Researcher: The target is a helix-turn-helix protein from Sphingomonas, possibly just one domain of it: MMLRAEKRVRSAVSGGTAVVDSGITFADRVAKGRSRLGLTKRELALRAGLAPRTVTRIEAGAPVSSESKLALQHALGLLPPTAEGGDDADRDMSDVAIGRRLRDLRRARGPLRLALLAWMLGNVTEATLSRIERGLCRPRVGWSDFITDDYALALGFACAKDLGDEIGVET

The starting design is a 72-residue minibinder: SNLSPEEREELRERLRDRLNSIKLAIGAEMLRRHKEILAADPGDEEAYRRLDEMRDAVTRAYRRMSREIDAI

Where do they meet?

Modeller: All structures and outcomes here come from comparing computed models, not from measurement. The target's site includes helical residues A115, L116, W119, M120, D150, L153 and A154, and loop residues R109, G110, L112, R113, G122 and G156. Two binder helices lie against this largely hydrophobic surface. Every residue numbered above 100 is the target's, and every replacement is in the binder. Each round is compared with the incumbent, the best design so far.

Researcher: The binder's P42 sits in a loop, without lasting target contact. If the binder carries P42V, does predicted binding get stronger?

Modeller: No, it is predicted to weaken, so proline stays. The variant has no reliable placement on the target. Contacts don't explain this, though proline's rigidity may help the loop orient the helices.

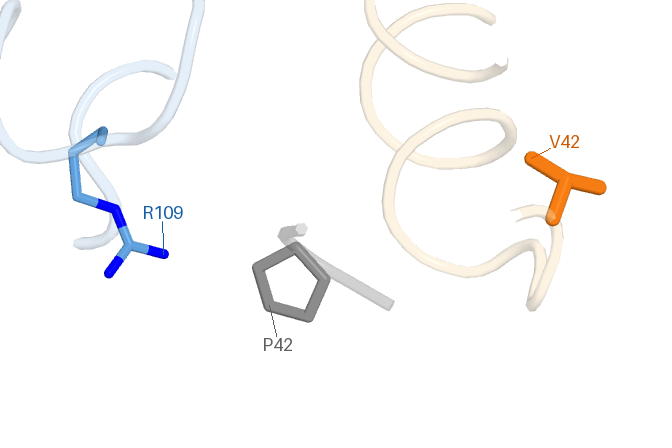
P42V near target R109, with the old side chain gray, the new one orange and target residues blue. Throughout, dashed lines are the polar contacts of just the one model drawn; only those that persist from model to model count as bonds in the text.

Researcher: L31, in the first helix, rests against the target's M120, D150 and A154. What is your best estimate of how L31Y affects binding?

Modeller: It weakens it, by this estimate, and no convincing bound arrangement emerges. Tyrosine's ring and hydroxyl may be too much for the space leucine fills.

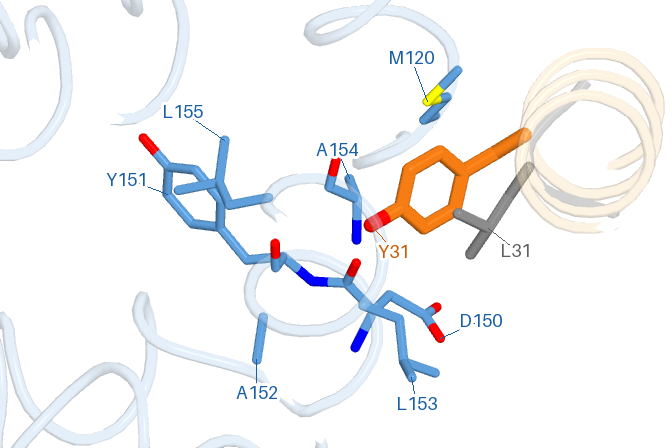
L31Y among target residues including M120, D150, L153 and A154.

Researcher: One turn along, K35 lies against the target's L153. Predict the consequence of K35R for engagement.

Modeller: Probably much stronger engagement, and K35R enters the incumbent. Arginine also lies against L153, so the contacts don't explain the size of the gain. Its broad, flat end may cover that leucine better while keeping the positive charge.

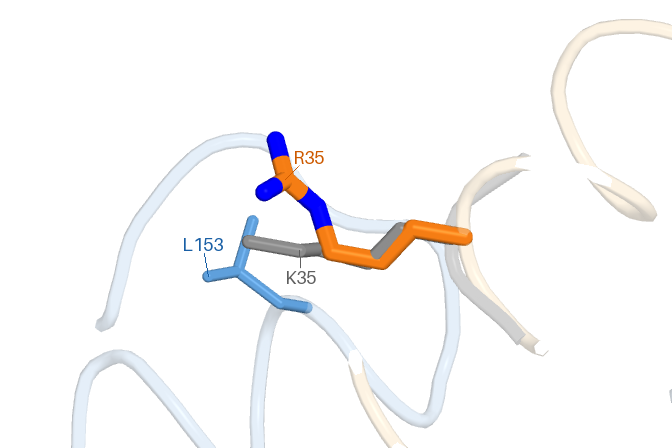
K35R beside target L153.

Researcher: K23, in the first helix, leans on the target's W119. Is K23Y likely to hurt the interaction?

Modeller: Yes, it is predicted to hurt badly, leaving the binder's position uncertain. Lysine's flexible chain can lie along a tryptophan ring with its charge in water, a fit that a rigid tyrosine may not reproduce.

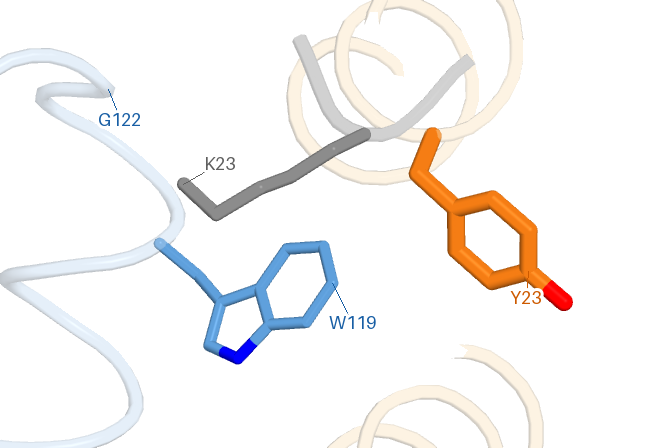
K23Y with target W119 and G122.

Researcher: In the first helix, G27 grazes W119 and M120, and M30 meets L116 and W119. In the second, R55 contacts A115, L116 and W119, close to the similarly charged R113. What's the binding outcome of G27W+M30Y+R55F?

Modeller: A large predicted reduction, with no dependable model of the complex. Three new aromatic rings may crowd W119, outweighing any relief of charge repulsion, but this round cannot assign blame to one replacement.

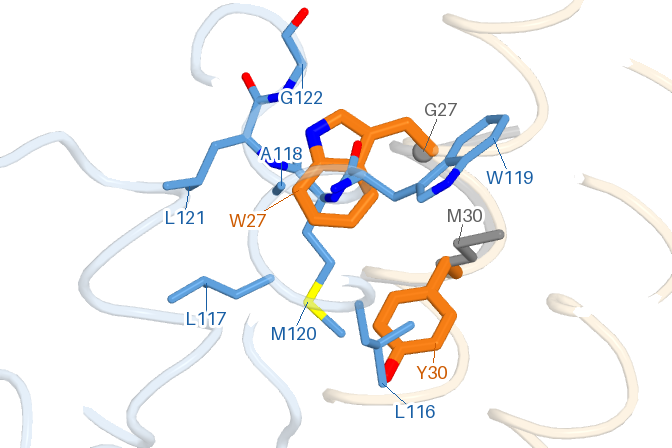
G27W and M30Y against target residues including L116, W119 and M120.

Researcher: The incumbent's L31 touches M120, D150, L153 and A154. Would L31I make binding stronger?

Modeller: No, modelled binding weakens sharply, and the binder finds no clear seat. Isoleucine matches leucine in size but branches next to the backbone, which suggests that shape matters here as well as hydrophobicity.

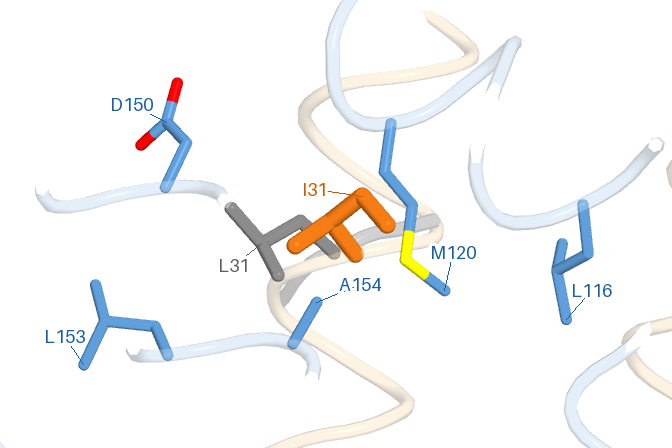
L31I with target L116, M120, D150, L153 and A154.

Researcher: With the same leucine and the same neighbours, do you estimate that L31V strengthens, weakens or preserves binding?

Modeller: It weakens it greatly, by this estimate, again without a trustworthy placement. Valine branches early too, is shorter and favors helices less, so it may fail to reach across the patch.

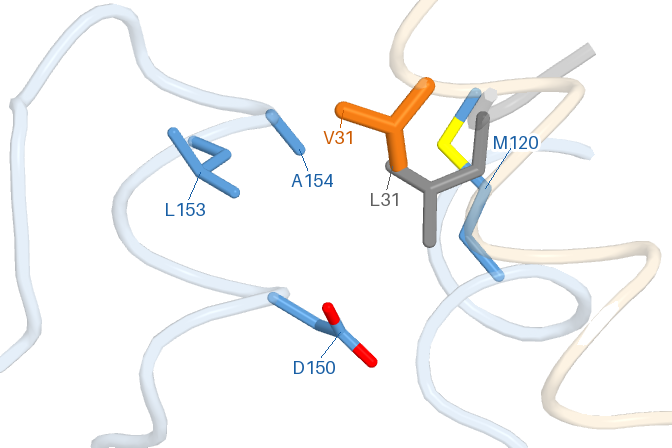
L31V facing target M120, D150, L153 and A154.

Researcher: Along the first helix, E9 has no persistent target contact, I26 rests on W119, and L38 brushes R109, L153, A154 and G156. What do you predict for E9D+I26M+L38Y?

Modeller: Probably far weaker engagement, with the bound arrangement unresolved. Aspartate could destabilize the helix, methionine could loosen the fit against W119, or tyrosine could crowd the site's edge. Their effects can't be separated.

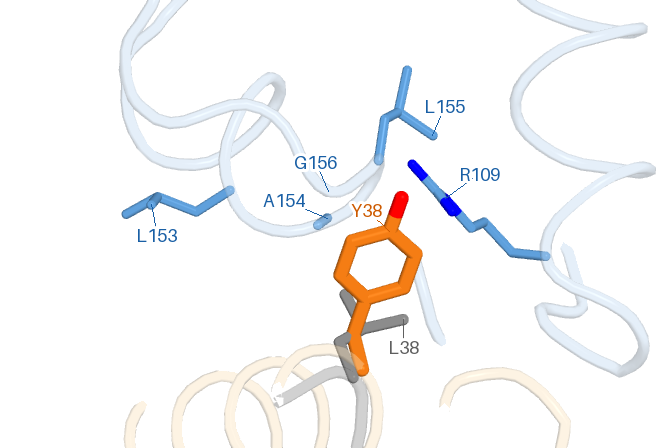
L38Y near target R109, L153, A154 and G156.

Researcher: Like E9, the first helix's N20 makes no regular contact, while L38 only skims the target. Is E9R+N20S+L38S likely to hurt?

Modeller: Yes, the expected loss is large, and no reliable complex forms in the model. Both rounds that replace L38 fare badly, hinting that it matters more than its light contacts suggest, but neither isolates it.

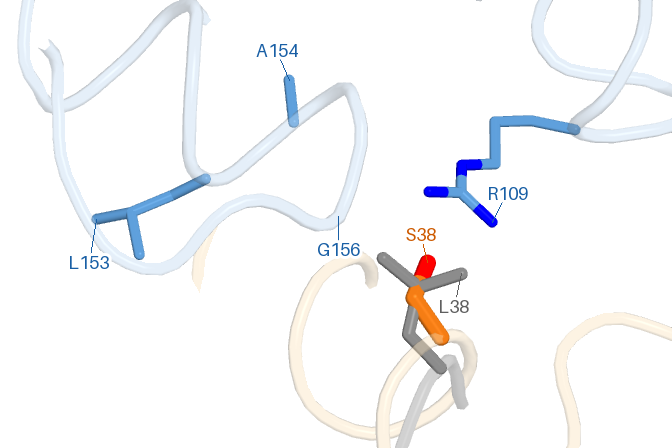
L38S with target R109, L153, A154 and G156.

Researcher: V58, in the second helix, sits against the target's W119. What's the binding outcome of V58A?

Modeller: A predicted improvement, making the incumbent K35R+V58A. Alanine still touches W119. Its smaller side chain may let the tryptophan settle more comfortably, and it generally suits a helix better than valine does.

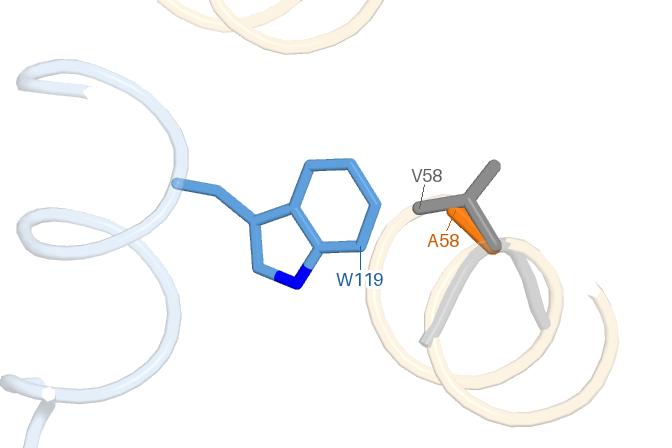
V58A beside target W119.

Researcher: The binder's M30 contacts L116 and W119. If the incumbent carries M30F, does binding get stronger?

Modeller: No, predicted binding stays about the same, and the incumbent stands. Phenylalanine touches the same residues, apparently doing the same hydrophobic job. Elsewhere, the binder's Y48 trades contact with P111 for G110.

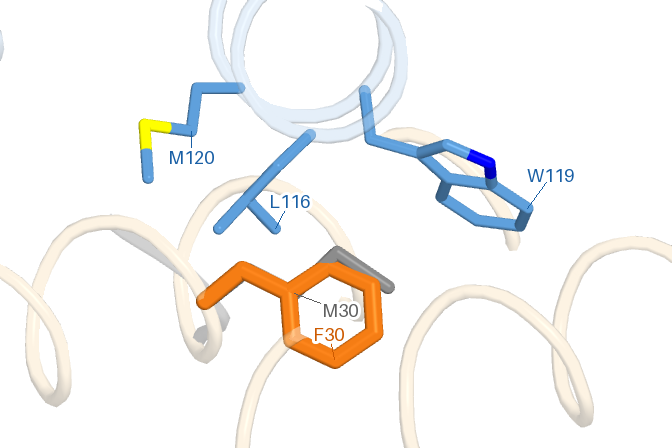
M30F with target L116, W119 and M120.

Researcher: The binder's R55 lies across A115, L116 and W119. What is your best estimate for R55H?

Modeller: It preserves binding, by this estimate, so the incumbent is unchanged. Histidine keeps those contacts. The binder's D52 now presses against R113, and D56 gains a salt bridge to it, while T59 loses its hydrogen bond to W119 and Y48 moves from P111 to G110. The gains and losses may cancel.

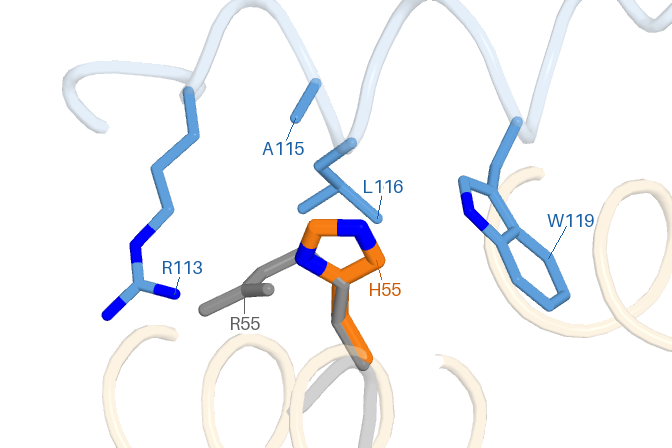
R55H with target R113, A115, L116 and W119.

Researcher: The binder's G27 makes only glancing contact with W119 and M120. Predict the consequence of G27L alone.

Modeller: Probably much weaker engagement, with no credible placement. Glycine's lack of a side chain likely lets the helix approach closely, so leucine would obstruct it. That also fits the earlier round containing G27W.

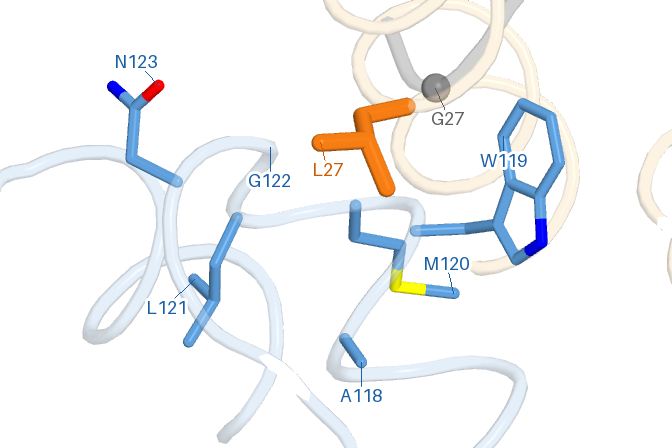
G27L against target residues including W119, M120 and G122.

Researcher: Back at L31, which contacts M120, D150, L153 and A154, is L31F likely to hurt the interaction?

Modeller: Yes, it is predicted to hurt. Phenylalanine keeps the same neighbours, so lost contacts aren't the explanation. Taken with tyrosine, isoleucine and valine, it suggests that this patch fits leucine better than either a ring or a side chain branched near the backbone.

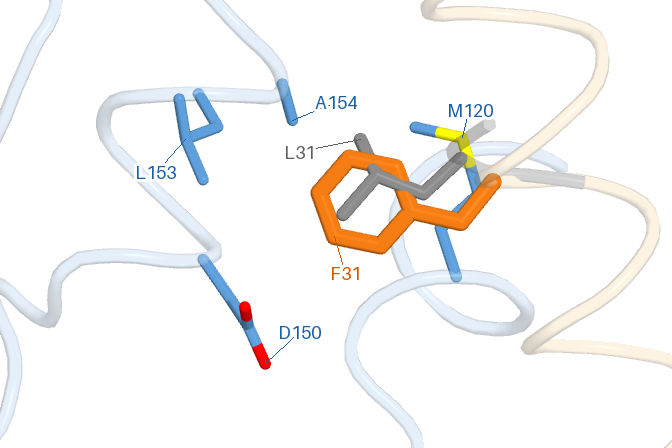
L31F among target M120, D150, L153 and A154.

Researcher: E36, in the first helix, has no sustained contact with the target. What's the binding outcome of E36R?

Modeller: No meaningful shift in the prediction, so the incumbent remains K35R+V58A. Arginine finds no stable partner on the target either, which may be why reversing the charge is tolerated.

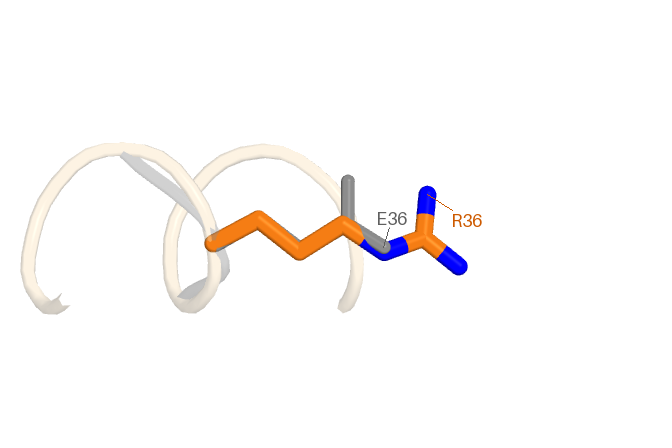
E36R, with no target residue close enough to be drawn.

Researcher: The incumbent still has M30 against L116 and W119, R55 against those and A115, and E36 off the interface. Would M30F+E36R+R55H make binding stronger?

Modeller: Yes, it is predicted to get stronger, and this becomes the incumbent. The binder shifts on the target. F30 now reaches M120 too, and H55 adds hydrogen bonds to R113 and W119, while R36 stays unengaged. D52 presses against R113, Y48 leaves P111 for R109 and G110, and T59 loses its hydrogen bond to W119. Each replacement is about neutral alone, so together they may permit a better seating, though their individual shares are unknown.

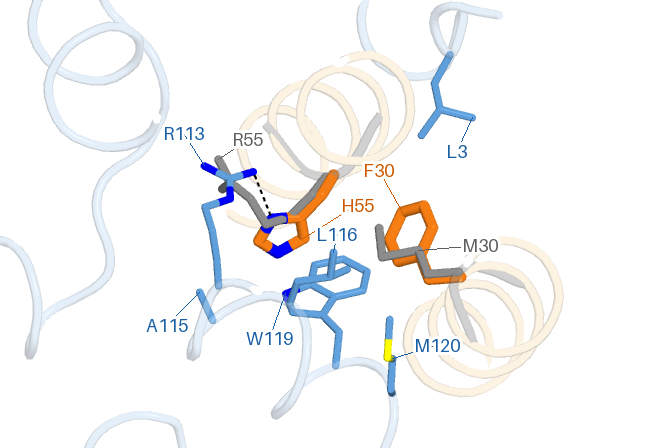
R55H and M30F with target residues including R113, A115, L116, W119 and M120.

Researcher: Which design ranks best overall?

Modeller: M30F+K35R+E36R+R55H+V58A, which has a confidently modelled interface and far better predicted binding than the start. Its sequence is: SNLSPEEREELRERLRDRLNSIKLAIGAEFLRRHRRILAADPGDEEAYRRLDEMHDAATRAYRRMSREIDAI

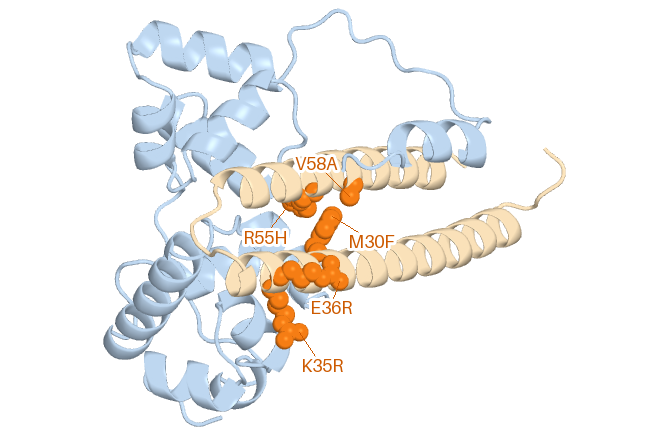
The final complex, with the target pale blue, the binder pale orange and side chains that differ from the start as orange spheres.

Researcher: What does this target want from a binder?

Modeller: The predictions favor a close, uncrowded fit around the target's W119 and its neighbours L116 and M120. The binder's K23, I26, F30, H55, A58 and Y62 all contact that tryptophan. Lysine is preferred to tyrosine at 23, glycine to leucine at 27, and alanine to valine at 58. Phenylalanine at 30 and a hydrogen-bonding histidine at 55 are favored in combination with R36, with no clear benefit singly.

Around the target's L153 and A154, they favor leucine at 31 and arginine at 35. The binder's H34 hydrogen-bonds to the backbone of A154, and its acidic D52 and D56 form salt bridges with R113, although no round tests those positions.

The predictions argue against bulk at 27, rings or early branching at 31, and valine in place of the loop proline at 42. With less certainty, they also favor keeping leucine at 38.